The target is endoribonuclease YbeY from a Rhodospirillaceae bacterium.

Target sequence: MTGPDIAFDVAPGGWRPDDGDAEALCRAAVRAVDRALPGLDLAGWELGIALTDDPGIRALNRDHRGVDRPTDVLSFPLDRPEPDRPAPGGLPGGIPGSLPVGLLGDIVLSGETLRRDAGRLGRAPADHLTHLVVHGMLHLLGYDHEALPDAARMEGLEIAILAGLGVANPYAGPQMAESSLQPLETENA

Starting binder sequence: SKRKKLYDELIELFLKIRDETIEELKEMAKNGASKEDMKELIEAFKEVYKEYKEKKRDLLLGHFDF

Folding the sequences together gives this model.
């Protein structure tokens, strides 16, 4: 009921079921972001989440970012709620039913990259997936860490949200140098 | 890339249709249109949305997983 509707897809090899229920983990992460941000109400919004493999995300990274290598997560924002203007999904009273007009965008992850990174960082794949989905959600909502003050604010939100999900602070240990959690230097980013 | 260009064009077209549909529904409600007339427009838009989702999935996920 609360939070956005999620269109969830898993490609072959995109997730190992023994590592957890990926759909449930993604839904919990998304709901936690919705609850954590004051004034945010994502009821009636929609979001796509896809778990693919290294070749799949490499092609997207090349085509959309100009970087021809795999990455852990890519976010494709469309729209987002703004405090000072009506949400597209918030239709005036008197209009019957609901209209699927609040489209946050898509989060695409490589299950292969995330599993390797989790192992390297000493994290359960489920916890790492949860972090990447929280991170991707914040990007869809307009957060970034291009500047150091913005990075500190976004990391602080991530730490707080993950703590509520029982996931340890991902910034207390080693950091991935070439992940989307630490932006790459590109000419067309 | 050509795929990125097609993706960007799909997004732009869909958002335009969505925004035009919302404005039409607002005008219909303001002018006292029947609920049945507004439901017709909503159902037409839901079909556009379904096609949009399928095309977007193809452009983001490619054909290898289908």
């Amino acid at each position: 009921m609360t939070g956005p509707d999620i269109a969830f897809d898993v490609a072959p090899g995109g997730w190992r079921p023994d590592d957890g229920d990926a759909e449930a983990l993604c839904r919990a992460a998304v709901r936690a972001v919705d609850r954590a941000l004051p004034g945010l109400d994502l009821a009636g919004w929609e979001l796509g989440i896809a778990l693919t493999d290294d070749p799949g995300i490499r092609a997207l990274n090349r085509d959309h970012r100009g970087v021809d290598r795999p990455t852990d997560v890519l976010s494709f924002p469309l729209d987002r709620p703004e405090p000072d203007r009506p949400a597209p999904g918030g239709l005036p009273g008197g209009i019957p039913g609901s209209l699927p007009v609040g489209l946050l965008g898509d989060i695409v992850l490589s299950g292969e990259t995330l599993r390797r990174d989790a192992g390297r960082l000493g994290r359960a794949p489920a916890d790492h997936l949860t972090h990447l989905v929280v991170h991707g959600m914040l990007h869809l909502l307009g957060y970034d860490h291009e500047a150091l003050p913005d990075a500190a604010r976004m990391e602080g939100l991530e730490i707080a949200i993950l703590a509520g999900l029982g996931v340890a602070n991902p910034y207390a240990g080693p950091q991935m140098a070439e992940s989307s959690l630490q932006p790459l230097e590109t000419e067309n980013a | 890339s050509k795929r990125k260009k097609l993706y960007d064009e799909l997004i732009e077209l869909f958002l335009k249709i969505r925004d035009e549909t919302i404005e039409e529904l607002k005008e219909m409600a303001k002018n006292g249109a029947s609920k049945e007339d507004m439901k017709e427009l909503i159902e037409a838009f839901k079909e556009v949305y379904k096609e949009y989702k399928e095309k977007k999935r193809d452009l983001l996920l490619g054909h290898f997983d289908f």

All structures and binding effects described here come from computation, not from measurement.

Problem: What does F45L, in the binder's second helix, do to the starting design?

Solution: Predicted binding is essentially unchanged, so the starting design remains the incumbent, the best so far. Phe45 rests against target Leu99 and Val101, while the smaller leucine reaches only Leu99. A nonpolar side chain seems sufficient here, even without a ring.

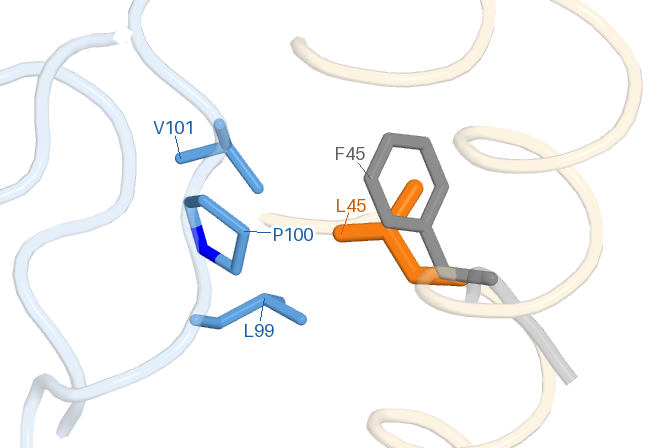
F45L beside target Leu99, Pro100 and Val101, with the old side chain gray, the new one orange and target residues blue. Here and below, any dashes link polar atoms that lie close in one sampled model; the text follows the consensus of the predictions, so the two can differ.

Problem: How do I11D in the first helix and L61P in the second fare together?

Solution: Predicted affinity decreases, and both are discarded. Ile11 lies against target Leu78, which aspartate only grazes. Proline gives up Leu61's contacts with target Asp9 and Ala50, and the binder shifts. A charge beside a nonpolar residue and a proline in a helix are both plausible causes.

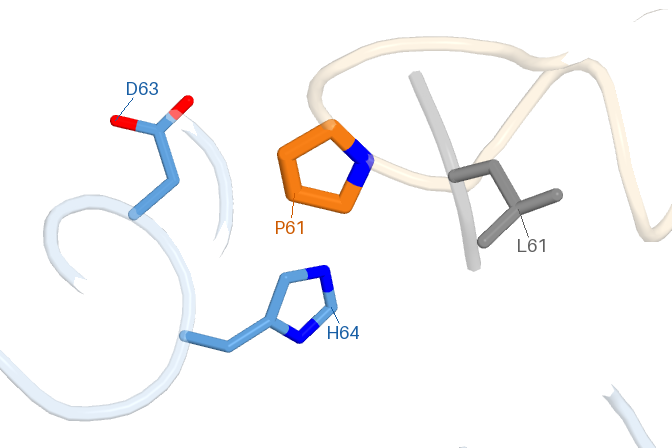
L61P near target Asp63 and His64, with the old binder overlaid on the new pose.

Problem: What follows from K39L with Y49F, both in the second helix?

Solution: Computed binding holds level, and the incumbent stays. Lys39 has no lasting contact, and leucine merely brushes target Pro96. Phe49 keeps the tyrosine's contacts with target Glu46 and Pro100 and adds Leu103, suggesting that the hydroxyl matters little here.

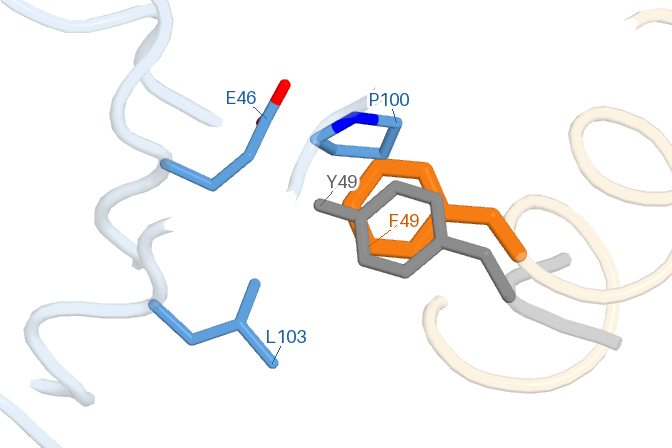
Y49F with target Glu46, Pro100 and Leu103.

Problem: How does the second helix respond to F45R and K56H?

Solution: The pair is predicted to destabilize the complex and is dropped. Arg45 loses the phenylalanine's nonpolar contacts with target Leu99 and Val101. His56 trades the lysine's salt bridge to target Asp106 for contact with Leu103, and the binder docks differently. Either loss could be responsible.

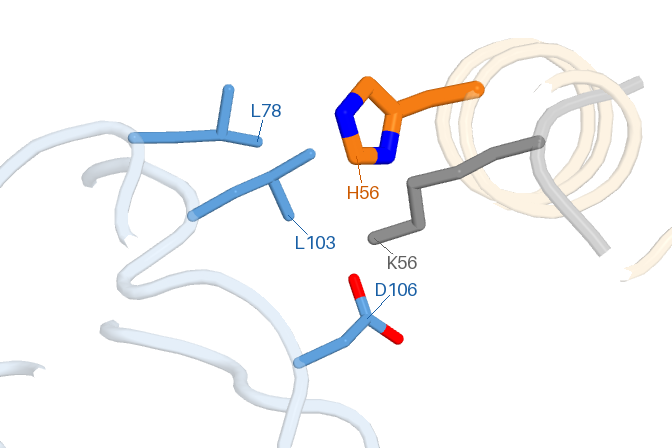
K56H with target Leu78, Leu103 and Asp106.

Problem: What is the effect of K35F in the second helix?

Solution: Predicted affinity hardly moves, so the mutation is not kept. Lys35 only skims target Pro96, and phenylalanine finds no consistent partner. A larger nonpolar group presumably adds little without a surface to cover.

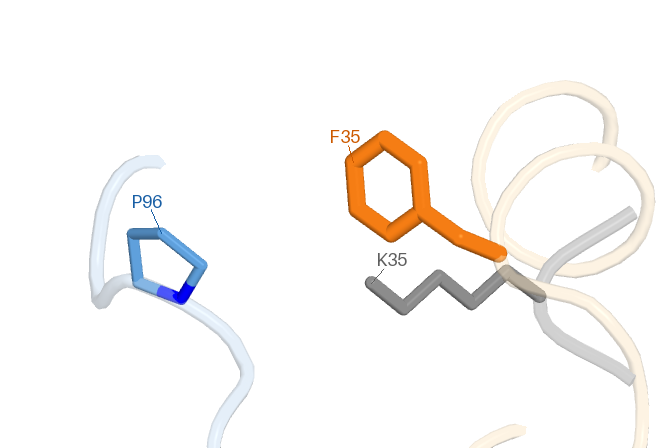
K35F near target Pro96.

Problem: What happens with I11T in the first helix?

Solution: Predicted binding is stronger, and this design becomes the incumbent. Threonine, branched like isoleucine but smaller and more polar, still meets target Leu78. Elsewhere, binder Leu15 gains contact with Leu78, Leu25 reaches target Leu99, and Lys53 forms a salt bridge with target Glu46. The smaller, uncharged residue may let its neighbors settle, though its own contact does not explain the gain.

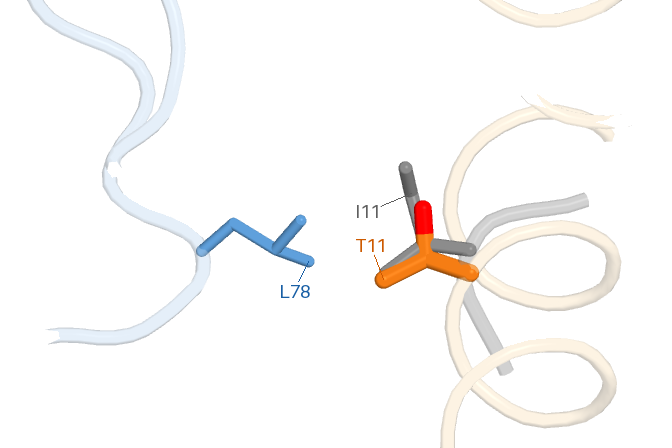
I11T beside target Leu78.

Problem: How do K35E and L61I, both in the second helix, compare with the incumbent?

Solution: There is no appreciable change in computed binding, and neither is retained. Residue 35 now lies against target Pro96 with either charge. Ile61 covers target Asp9 and Ala50 as leucine does, so both positions appear to tolerate these swaps.

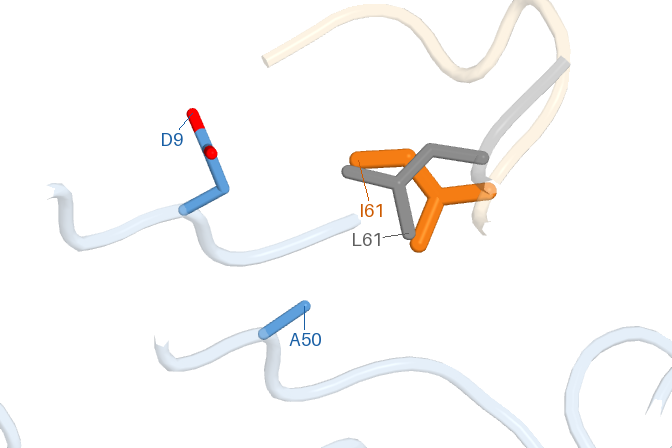
L61I with target Asp9 and Ala50.

Problem: What comes of Y49I in the second helix with F64L in the C-terminal tail?

Solution: Predicted affinity increases greatly, and both mutations join I11T in the incumbent. In this background Tyr49 hydrogen-bonds to target Glu46 and touches Pro100 and Leu103, whereas isoleucine sits against Val101. Leu64 keeps the phenylalanine's contacts with target Thr52 and Gly56.

The binder repositions, bringing its Phe14 onto target Leu78 and its Arg18 and Ile22 onto target Leu99. A compact nonpolar residue at 49 may let this target loop fit better, but the trial cannot divide the credit.

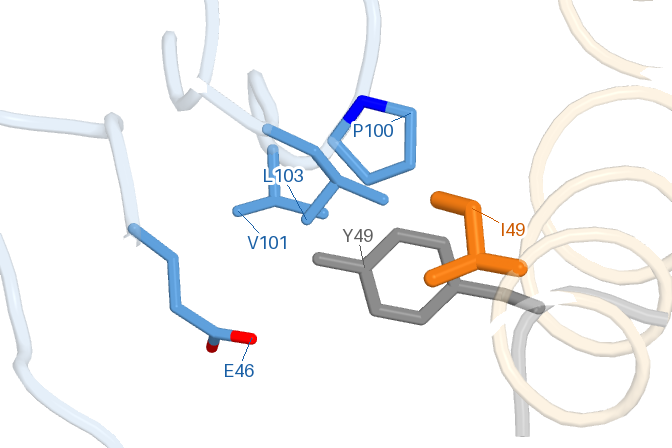
Y49I with target Glu46, Pro100, Val101 and Leu103.

Problem: What does K46P do in the middle of the second helix?

Solution: Computed binding goes down, and Lys46 stays. Both side chains touch target Pro100, but the binder's Thr21, Leu25 and Lys26 lose contact with target Leu99, Gly97 and Pro96, respectively. Proline lacks the backbone NH needed for helical hydrogen bonding, so it may distort the scaffold that holds these residues.

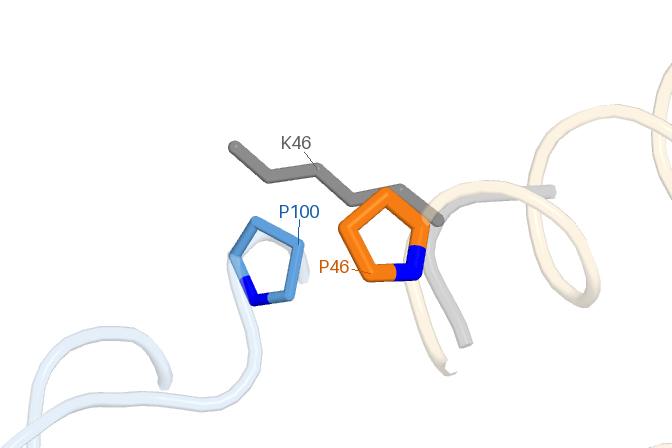
K46P beside target Pro100.

Problem: What results from R18I in the first helix and K56A in the second?

Solution: Predicted binding is far weaker, and the pair is rejected. Arg18 forms a salt bridge with target Asp79 and lies along Leu99, albeit near the like-charged Arg85. Isoleucine only brushes target Ser98. Ala56 cannot replace the lysine's salt bridge to target Asp106, and the binder adopts another orientation. Losing both charge pairs probably removes important anchors.

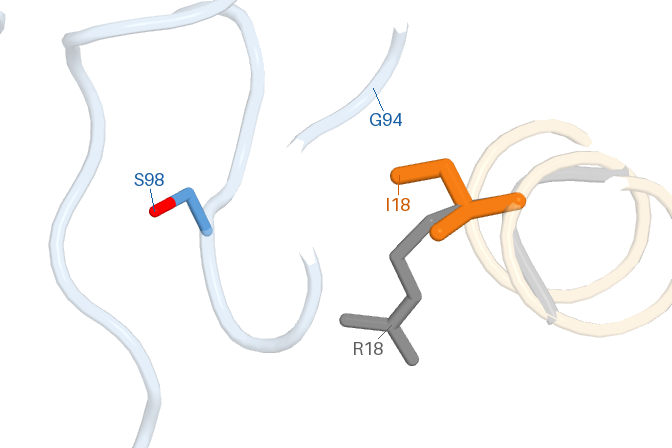
R18I near target Gly94 and Ser98, with the old binder overlaid on the new pose.

Problem: How does the complex respond to L15F in the first helix and I49G in the second?

Solution: Predicted affinity decreases sharply, leaving the incumbent in place. Phe15 keeps the leucine's contact with target Leu78 and extends to Val101, which residue 49, now lacking a side chain, releases. The binder slides, separating its Tyr7 from target Phe76 and its Phe14 from Leu78. Crowding by the new ring, or the gap and flexibility introduced by glycine, could explain this.

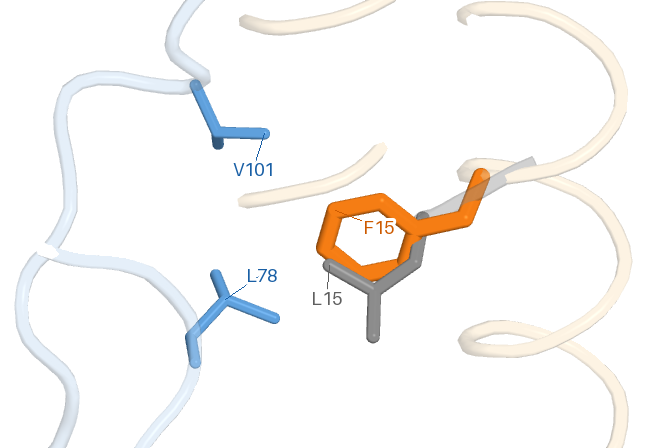
L15F with target Leu78 and Val101.

Problem: What about I49Q in the second helix with L64V in the tail?

Solution: These mutations are predicted to destabilize the complex and are set aside. Gln49 replaces nonpolar packing against target Val101 with a hydrogen bond to its backbone and contact with Leu103. The shorter Val64 makes only glancing contact with target Thr52 and Gly56, and binder Arg18 and Thr21 leave target Leu99. The hydrogen bond apparently does not offset the lost packing.

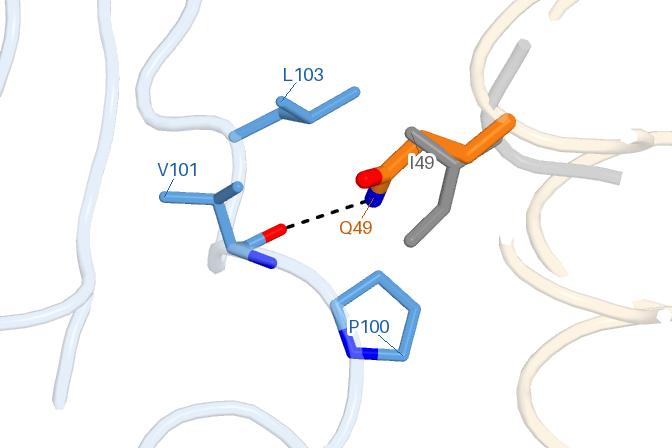
I49Q with target Pro100, Val101 and Leu103.

Problem: What happens when K4E in the first helix accompanies I49Y in the second?

Solution: Computed binding goes down steeply, and neither carries forward. Lys4 touches target Asp63 and His64, while glutamate keeps only His64, perhaps repelled by the aspartate. Tyr49 regains its hydrogen bond to target Glu46, but the binder moves, costing Arg18 its salt bridge to target Asp79 and Phe14 its contact with Leu78. This fits a preference for isoleucine at 49, although K4E may share the blame.

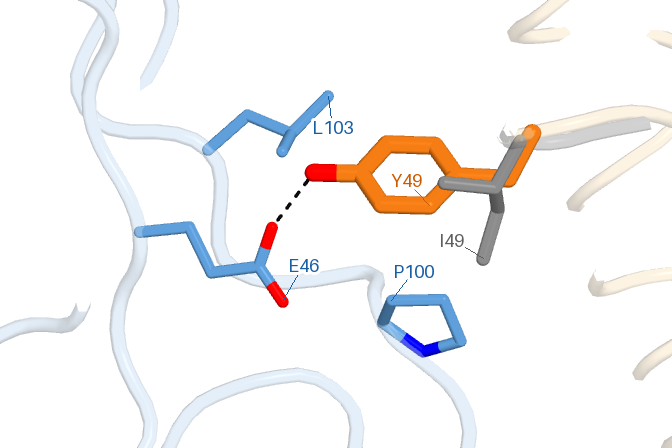
I49Y with target Glu46, Pro100 and Leu103, with the old binder overlaid on the new pose.

Problem: What does S1N do at the binder's N-terminus?

Solution: Predicted binding stays about level, and serine is kept. Ser1 hydrogen-bonds to the backbone of target Asp63, a residue that asparagine scarcely reaches. A bond at a flexible, exposed chain end probably contributes little.

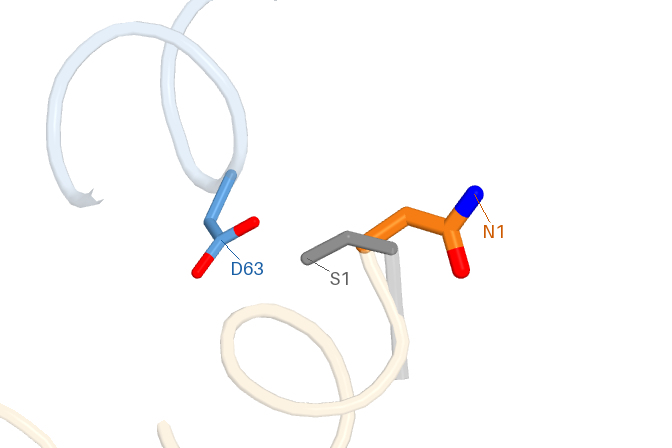
S1N beside target Asp63.

Problem: How do L60Q in the second helix and F66H at the C-terminus fare?

Solution: Predicted binding is much weaker, so both are discarded. Binder Leu60 contacts target Phe76 and Asp106, and glutamine retains only Asp106. Phe66 covers target Asp9, Val10 and Ala11, while histidine has no stable partner. Binder Leu64 also leaves target Thr52. The more polar replacements likely loosen this end of the binder, though their separate effects are unknown.

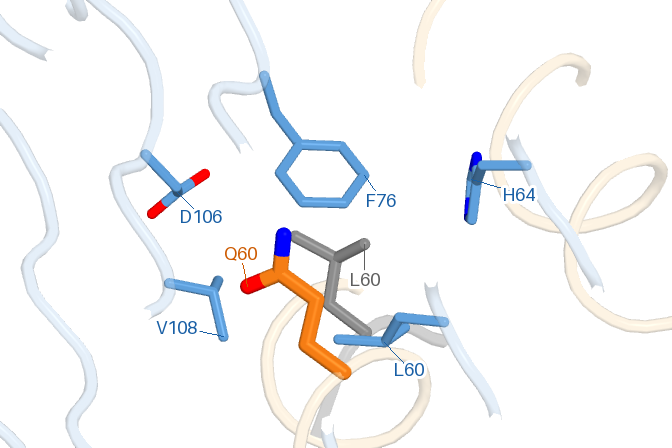
Binder mutation L60Q with target Leu60, His64, Phe76, Asp106 and Val108.

Problem: What is the effect of F45Q in the second helix?

Solution: This mutation is predicted to destabilize the complex severely and is not adopted. Phe45 now sits against target Leu99 and Pro100, and glutamine holds neither. The binder shifts, and its Arg18, Thr21 and Ile22 all lose Leu99. Since leucine is tolerated in the starting design and arginine also loses contact, nonpolar character seems to be what matters here.

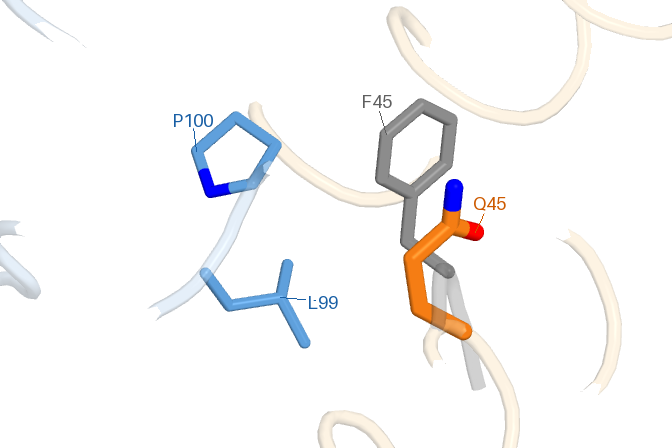
F45Q with target Leu99 and Pro100.

The best design overall carries I11T, Y49I and F64L. Its predicted binding is far stronger than that of the starting design, and its interface is modelled with confidence.

Final binder sequence: SKRKKLYDELTELFLKIRDETIEELKEMAKNGASKEDMKELIEAFKEVIKEYKEKKRDLLLGHLDF

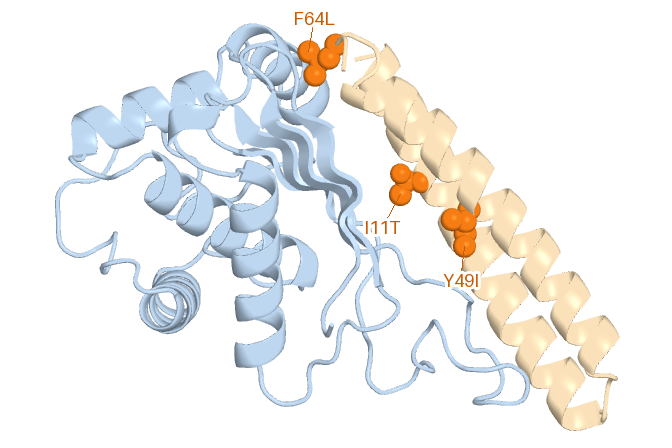
The final complex, with the target pale blue, the binder pale orange and side chains that differ from the start shown as orange spheres.

The predictions favor a binder that holds the target's loop from Pro96 to Leu103 with nonpolar side chains from both helices. The clearest need is a hydrophobic residue at binder position 45, against Leu99 and Pro100. Compact Ile49 against target Val101 and Leu64 against target Thr52 and Gly56 are favored as a pair. Binder Phe14, Leu15 and Tyr52 cover target Leu78, with a small, uncharged threonine favored at position 11. At the binder's C-terminal end, nonpolar Leu60 and Phe66 meet target Phe76 and the stretch from Asp9 to Ala11.

Around this core, the predictions favor positive side chains facing the target's acidic residues, notably Arg18 with Asp79 and Lys56 with Asp106, although neither is tested alone. Binder positions 1 and 35 appear permissive. The predictions argue against proline within the helices and polar replacements at 45 and, on the evidence of paired mutations, against polar residues at 49, 60 and 66, glycine or tyrosine at 49, and acidic residues at 4 and 11.